# A nanobody against a DUF6916 family protein

The binder covered a patch of strands and short loops on a DUF6916 family protein from Methylovulum miyakonense, a surface that mixes histidines and acidic residues with leucines and aromatic rings. Every structure and binding outcome here was computed, and none was measured.

Target, possibly one domain of the protein: MLDTVCAQNFNPHIGKACRLSHPDGLSFDLVIDSVTETPKLQRPQDIRTPFSVLLTGDLTASFHLGTFTIEVDGATFLSDVYIERVAPPWGLEPDKAFYQIIFN

Starting nanobody: QVQLVESGGGSVQAGGSLRLSCAASGQTSSLYIFGWFRQAPGKEREGVAALSPRFGSTYYADSVKGRFTVSLDNAKNTVYLQMNSLKPEDTALYYCAAKTSDLLSEDSFSNFDYWGQGTQVTVSA

Backbone model:
């Protein structure tokens, strides 16, 4: 379930290719680039440290947003993941497409 | 069924502003993305702006980025396109559109399920 996913679940996959599949039948190939934890004020009901995942692809990887199933190493890793295109992070190559997943 | 009705088009001089409205009615709870498109005479229809209300995300074509703003008034089920610093090349028939899929891609920008009839925008030099 997405509410129990933590940054450590992504760590083994950093640097790996992944395939994003959409219910419309389209798919896109990206690379899992990095995972960044974003700690916030903890509350008694918080179940994980918030984090974000940066993914990269060719500029020909051409979607702006959607909810996908993510495959890594030929197997389903996560389902129902919202992924959005973002501007290149400061200092990174502008000739790639950058995408972000936020887990709060 | 969903119906979309555009309004707010008209004539303006370059540098001016217009706000387009798109009133949505029917079973609007199934809609994931609203979009604005335009078609100039002799050209293909192109995507201008899109909004994903549930995720709060917006997208703009490079040609309008910084000049146009898309927004939604949930209470009125009305999508707006605020067009500032208008140029003659913005002259087109503008369409509101909506889709039941949450995928917005370059290739599928025009694969919207519901379309309005269009409202004319004319920008004179």
């Amino acid at each position: 379930m997405l509410d129990t996913v933590c940054a450590q679940n992504f760590n083994p996959h950093i640097g790996k290719a992944c395939r994003l599949s959409h219910p419309d039948g389209l798919s896109f190939d990206l690379v899992i680039d990095s995972v960044t934890e974003t700690p916030k004020l903890q509350r008694p009901q918080d179940i994980r440290t918030p984090f974000s995942v940066l993914l990269t692809g060719d500029l020909t990887a051409s979607f702006h947003l959607g909810t996908f199933t993510i495959e890594v190493d030929g197997a389903t890793f996560l389902s129902d993941v919202y992924i959005e295109r973002v501007a290149p992070p400061w200092g990174l190559e502008p000739d790639k497409a950058f995408y972000q997943i936020i887990f709060n | 069924q969903v119906q979309l009705v555009e309004s707010g088009g008209g004539s303006v001089q370059a540098g001016g502003s217009l706000r387009l409205s798109c009133a949505a009615s029917g079973q609007t709870s199934s809609l994931y993305i609203f979009g604005w498109f335009r078609q100039a005479p002799g050209k293909e229809r192109e995507g201008v702006a899109a909004l994903s209300p549930r995720f709060g995300s917006t997208y703009y074509a490079d040609s309008v980025k910084g000049r146009f703003t898309v927004s939604l008034d949930n209470a009125k089920n009305t999508v707006y396109l605020q067009m500032n610093s208008l140029k003659p090349e913005d002259t087109a028939l503008y369409y509101c559109a909506a889709k039941t899929s949450d995928l917005l891609s370059e290739d599928s920008f025009s694969n919207f399920d519901y379309w309005g009839q269009g409202t004319q925008v004319t920008v004179s030099a």

Numbering is sequential along each chain, not by an antibody scheme. All changes were in the binder, and each variant was compared with the parent sequence, the best design up to that point.

At the start, the binder's CDR2 lay against target Y82, E84 and H64. Its CDR3 ran from target H22 and D24 along the stretch from S62 to F68.

## CDR1 and CDR2, near target L65 and Y82

The way I read the prediction, I33L with F55Y was a gain for binding. In CDR1, I33 had only grazed target L65, whereas leucine, branching farther from the backbone, settled against it. In CDR2, Y55 kept the phenylalanine's contact with target Y82. Better hydrophobic contact at 33 was a plausible cause, but the two changes were not separated. Both were carried forward.

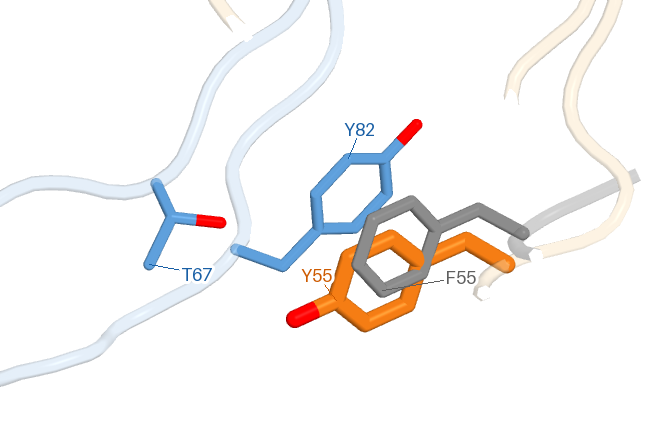
F55Y beside target T67 and Y82, with the old side chain gray, the new one orange and target residues blue. The close-ups each come from a single predicted structure, whose polar contacts are dashed; the discussion ignores those that don't recur across predictions.

Following P53V, predicted affinity increased over the parent sequence. Neither residue at this CDR2 position kept in touch with the target, so contacts did not explain the gain. Releasing proline's backbone constraint may have helped the loop settle. V53 was kept.

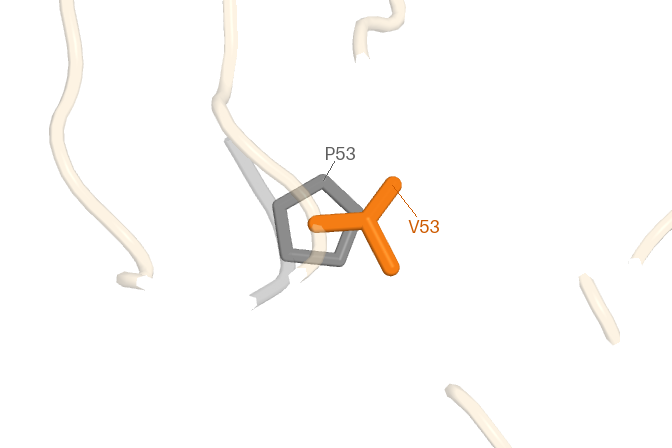
P53V, with no target residue near enough to draw.

## CDR3, along target S62 to L65

The variant with L33I, V53P, D107P and F109L came out far behind the parent sequence in predicted affinity. It could not be placed reliably on the target. The first two changes undid earlier ones, removing the leucine that met target L65. In CDR3, D107 had made no lasting contact and F109 had only brushed target H64. Since the starting design docked with I33 and P53, I suspected the CDR3 changes, perhaps through loop shape.

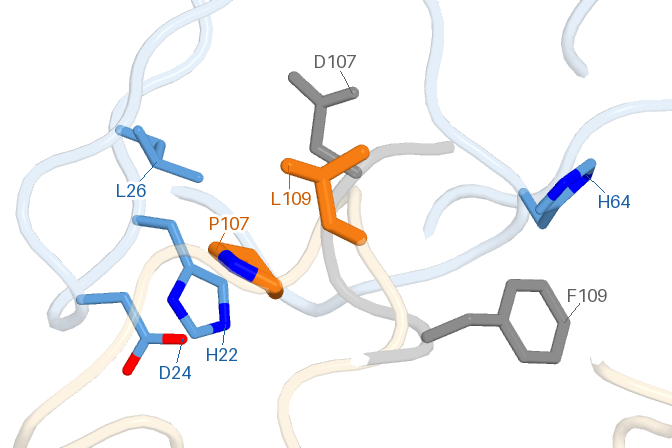
D107P and F109L laid onto the parent's pose, with target H22, D24, L26 and H64.

Y32K with S105I made predicted binding essentially no different. Binder position 32, in CDR1, stayed off the target. Position 105 traded serine's contact with target F63 for a hydrophobic one with L26, while binder E106 lost its hydrogen bond to target H64. These effects may have cancelled, and the parent sequence stayed.

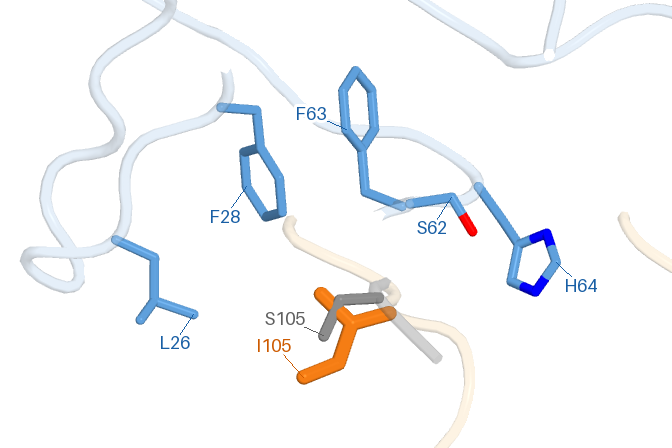
S105I among target L26, F28, S62, F63 and H64.

Versus the parent sequence, the L33A, S101Y, L104M and E106Y variant was predicted to be a much weaker binder. No dependable complex emerged. Binder L33 and L104 had both rested on target L65, with L104 also forming backbone hydrogen bonds to H64 and L65. S101 and E106 had hydrogen-bonded to target D24 and H64, respectively. Tyrosines may have been too bulky for those polar sites, though no single change could be blamed.

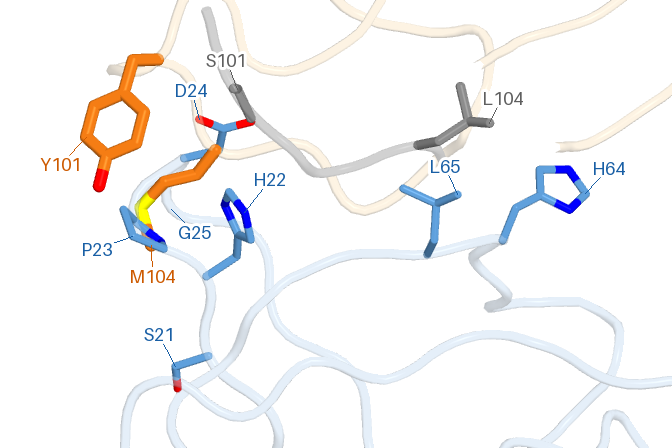
S101Y and L104M laid onto the parent's pose, near target H22, D24, H64 and L65.

As I read it, F109E alone was a large loss for predicted binding. The phenylalanine's light touch on target H64 hardly explained why the variant had no trustworthy pose. In this parent sequence, the ring may have supported CDR3 in a way a charged side chain could not.

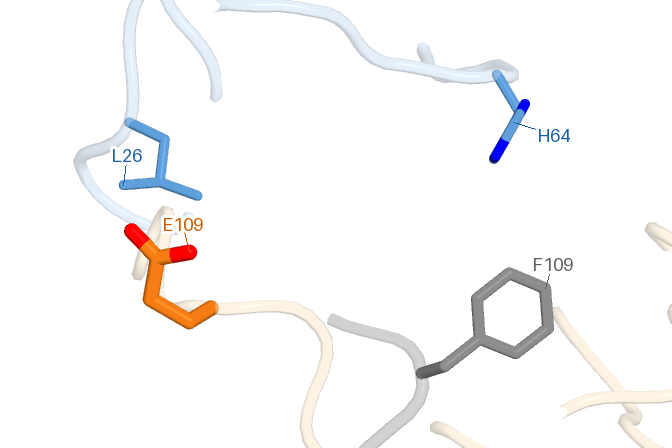
F109E laid onto the parent's pose, with target L26 and H64.

After S105I on its own, modelled affinity decreased. Serine had sat against target F63, while isoleucine only skimmed L26, S62, F63 and H64. Binder E106 gained a backbone hydrogen bond to target S62, but that did not compensate. The larger side chain apparently found no snug seat in this version of the loop, and S105 stayed.

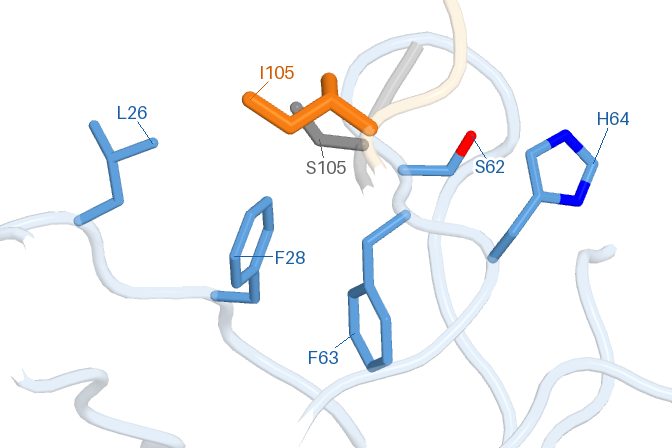
S105I with target L26, F28, S62, F63 and H64.

## CDR2 and CDR3 around target H64

The Y59Q variant came out far behind the parent sequence in computed affinity. In CDR2, Y59 had lain against target H64, which glutamine scarcely reached. With only one change made, this was good evidence for tyrosine here, probably because its flat ring offers a histidine more surface than a flexible amide does.

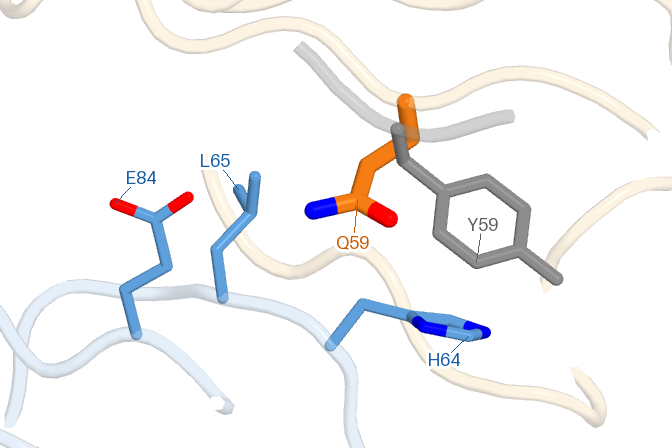
Y59Q near target H64, L65 and E84.

Together, Y55S, S57N, D102S and F109D made predicted binding much weaker. The variant had no reliable placement. It removed the ring against target Y82, altered the serine hydrogen-bonded to Y82 and E84, and shortened the aspartate bonded to H22 and T67. It also put a charge at binder position 109, near target H64. Any of these could have contributed.

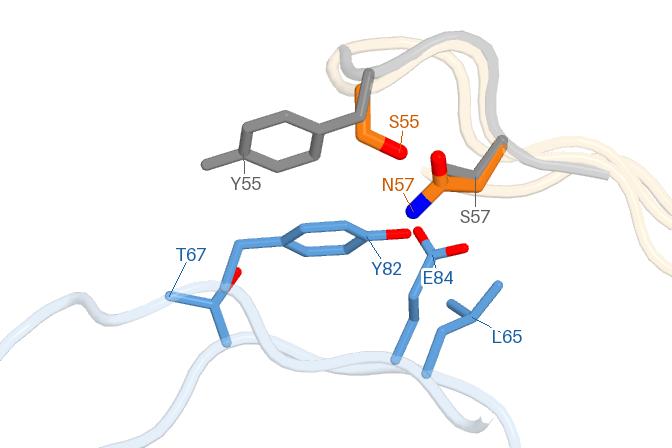
S57N and Y55S laid onto the parent's pose, with target L65, T67, Y82 and E84.

Against the parent sequence, the Y59H and E106L variant was expected to be the weaker binder. H59 kept contact with target H64 and added a hydrogen bond to it. L106 leaned on target S62 and H64 but could not make the glutamate's hydrogen bond. Keeping a ring at 59 may explain why this loss was milder than with glutamine, although the second change blurred the comparison.

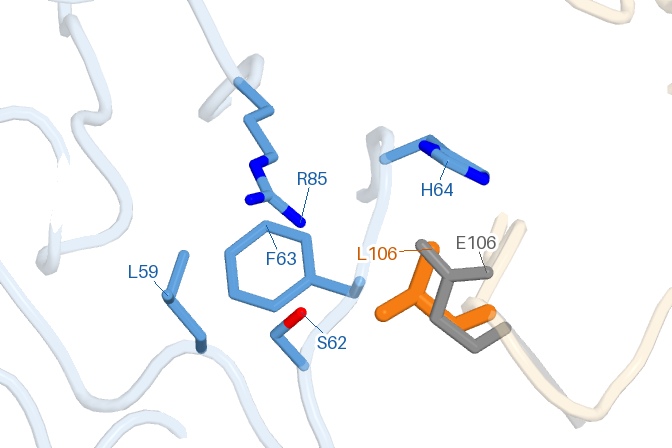
E106L among target L59, S62, F63, H64 and R85.

To my eye, Y55K, Y59K, L103Y and L104E amounted to a heavy predicted loss. No credible complex was obtained. Lysines replaced the rings against target Y82 and H64. Binder L103 had nestled among target H22, L26, F28, F63 and F68, where tyrosine might have been crowded. Glutamate at 104 would have brought a charge against target L65, a poor partner for it.

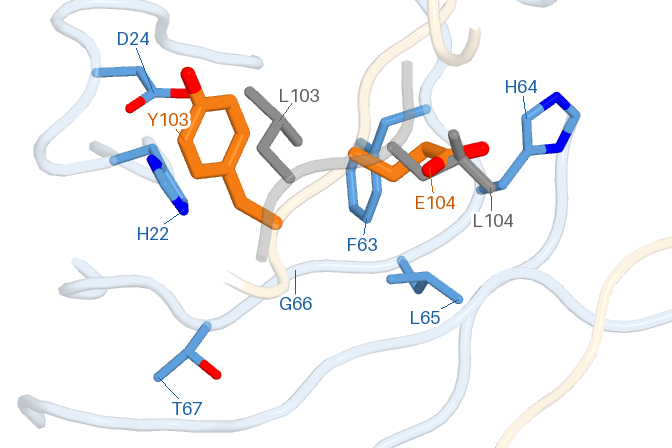
L103Y and L104E laid onto the parent's pose, near target H22, F63, H64 and L65.

## CDR3 from position 105 onward

Following S105I, D107L, F109E and N111E, predicted affinity increased greatly over the parent sequence. I105 exchanged serine's contact with target F63 for light touches on L26, F28, S62, F63 and H64. None of L107, E109 or E111 held a contact with the target. Target H64 gained a hydrogen bond from binder Y59 and lost the one from E106.

Those contacts hardly accounted for so large a gain. S105I and F109E had each been unfavorable alone, so their effects depended on their neighbors, perhaps through a change in how CDR3 folded. All four changes were carried forward.

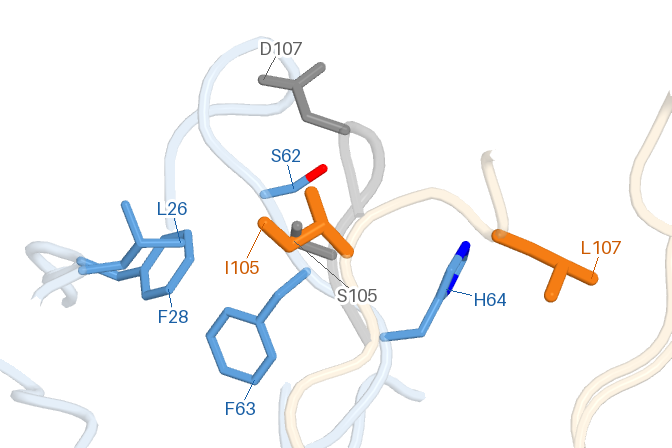
S105I and D107L, with target L26, F28, S62, F63 and H64.

The Y55F and I105S variant came out far behind the new parent sequence in predicted affinity. It could not be docked with any certainty, although both residues had been in the starting design. Phenylalanine retained a ring for target Y82, while serine gave up isoleucine's spread of light contacts. I suspected that the altered CDR3 now relied on I105, but the lost hydroxyl at 55 could not be excluded.

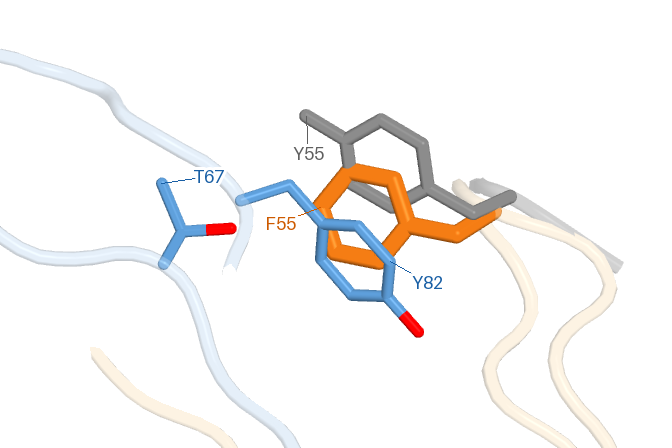
Y55F laid onto the parent's pose, beside target T67 and Y82.

## CDR3 against target H22 and T67

L33I, R54N, L103N and I105V made modelled binding much weaker. The variant's position on the target was unresolved. Binder R54 had formed a salt bridge with target D80 in the parent sequence, which neutral asparagine could not reproduce. N103 offered a polar amide to a largely hydrophobic cluster. The other changes reshaped the side chain against target L65 and trimmed the one near F63.

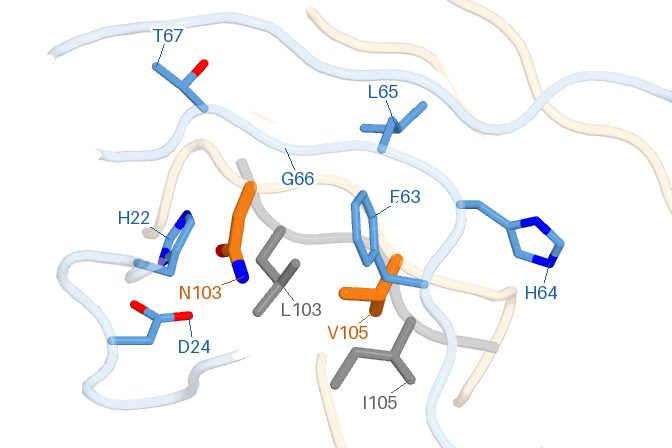
L103N and I105V laid onto the parent's pose, near target H22, F63, H64 and L65.

Versus the parent sequence, the Y59I, S101Y, L103T and L104S variant was predicted to bind far more weakly. Again no convincing pose emerged. Isoleucine lacked both the ring and the hydroxyl that Y59 offered target H64, and a bulky tyrosine replaced the serine bonded to target D24. Swapping both leucines for small polar residues probably stripped much of CDR3's hydrophobic contact.

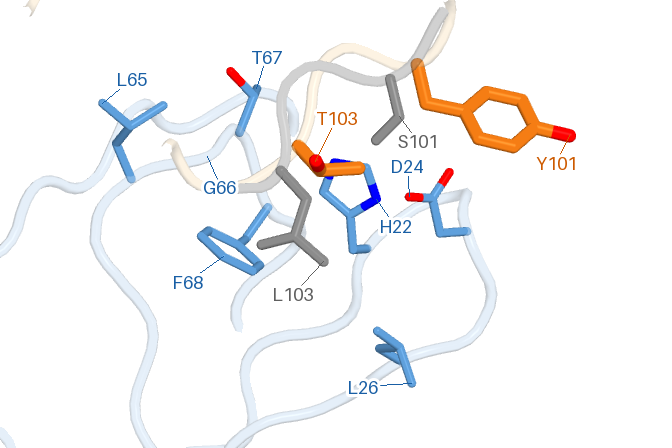
L103T and S101Y laid onto the parent's pose, near target H22, D24, L26 and F68.

By my reading, D102A with E106K was a large predicted loss. D102 had hydrogen-bonded to target H22 and T67 and fitted against G66 and T67. Alanine bonded to H22 and T67 only through its backbone, and binder L103 lost contact with target F28. Position 106 only grazed target H64 before and after. The missing carboxylate seemed the likelier cause, though the charge reversal may also have mattered.

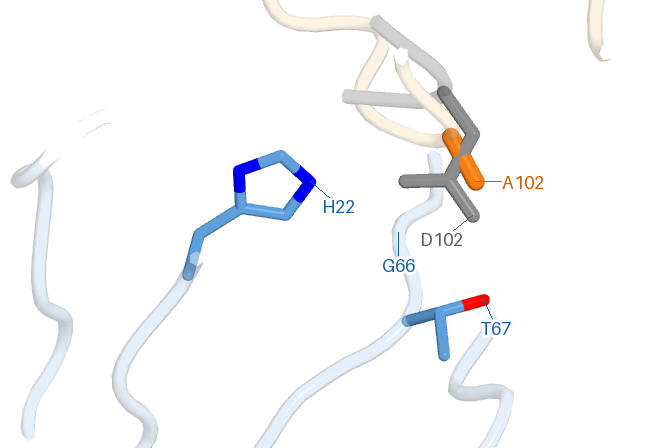
D102A with target H22, G66 and T67.

Following L33W, D102E, L103T and I105P, computed affinity decreased sharply. The complex could not be modelled reliably. Tryptophan added bulk beside target L65, glutamate lengthened the acid facing H22 and T67, threonine shrank the side chain in the hydrophobic cluster, and proline constrained CDR3. Their individual effects remained unknown.

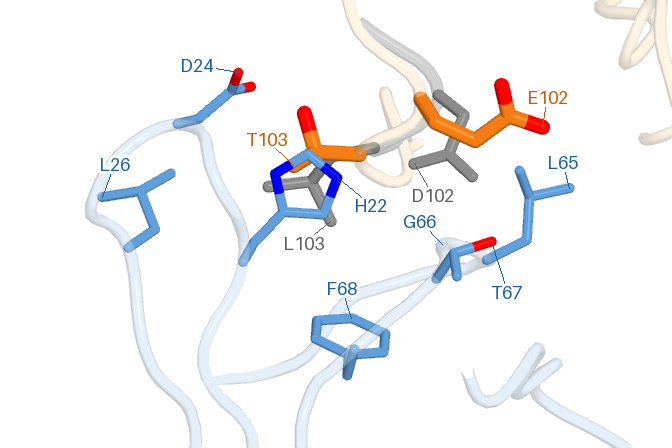
D102E and L103T laid onto the parent's pose, near target H22, L26, T67 and F68.

## The whole interface

The best design carried I33L, P53V, F55Y, S105I, D107L, F109E and N111E. It had a confidently modelled interface and was predicted to bind far better than the start.

Final nanobody: QVQLVESGGGSVQAGGSLRLSCAASGQTSSLYLFGWFRQAPGKEREGVAALSVRYGSTYYADSVKGRFTVSLDNAKNTVYLQMNSLKPEDTALYYCAAKTSDLLIELSESEFDYWGQGTQVTVSA

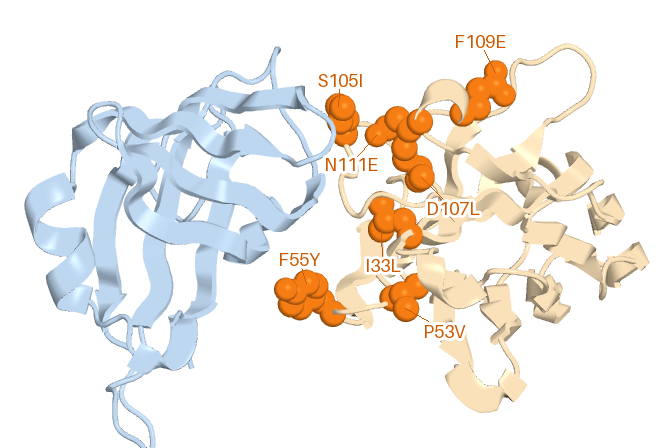
The final complex, with the target pale blue, the binder pale orange and side chains that differ from the start as orange spheres.

The predictions favored a hydrophobic center in CDR3, with binder L103 among target H22, L26, F28, F63 and F68, and L104 pairing its backbone with H64 and L65. Compact polar residues sat alongside: binder D102 for target H22 and T67, and S101 for D24. Outside CDR3, the favored design offered L33 to target L65, R54 to D80, Y55 to Y82, the small hydroxyl of S57 to Y82 and E84, and Y59 to H64. Of these, only Y59 was tested by a single change.

The predictions argued against losing the ring at binder position 59 and, within combined changes, against polar replacements for the central leucines, tyrosine at 101, or replacing D102. They also favored valine over proline at 53, away from the target. I105, L107, E109 and E111 were favored as a set, and neither I105 nor E109 helped when introduced alone.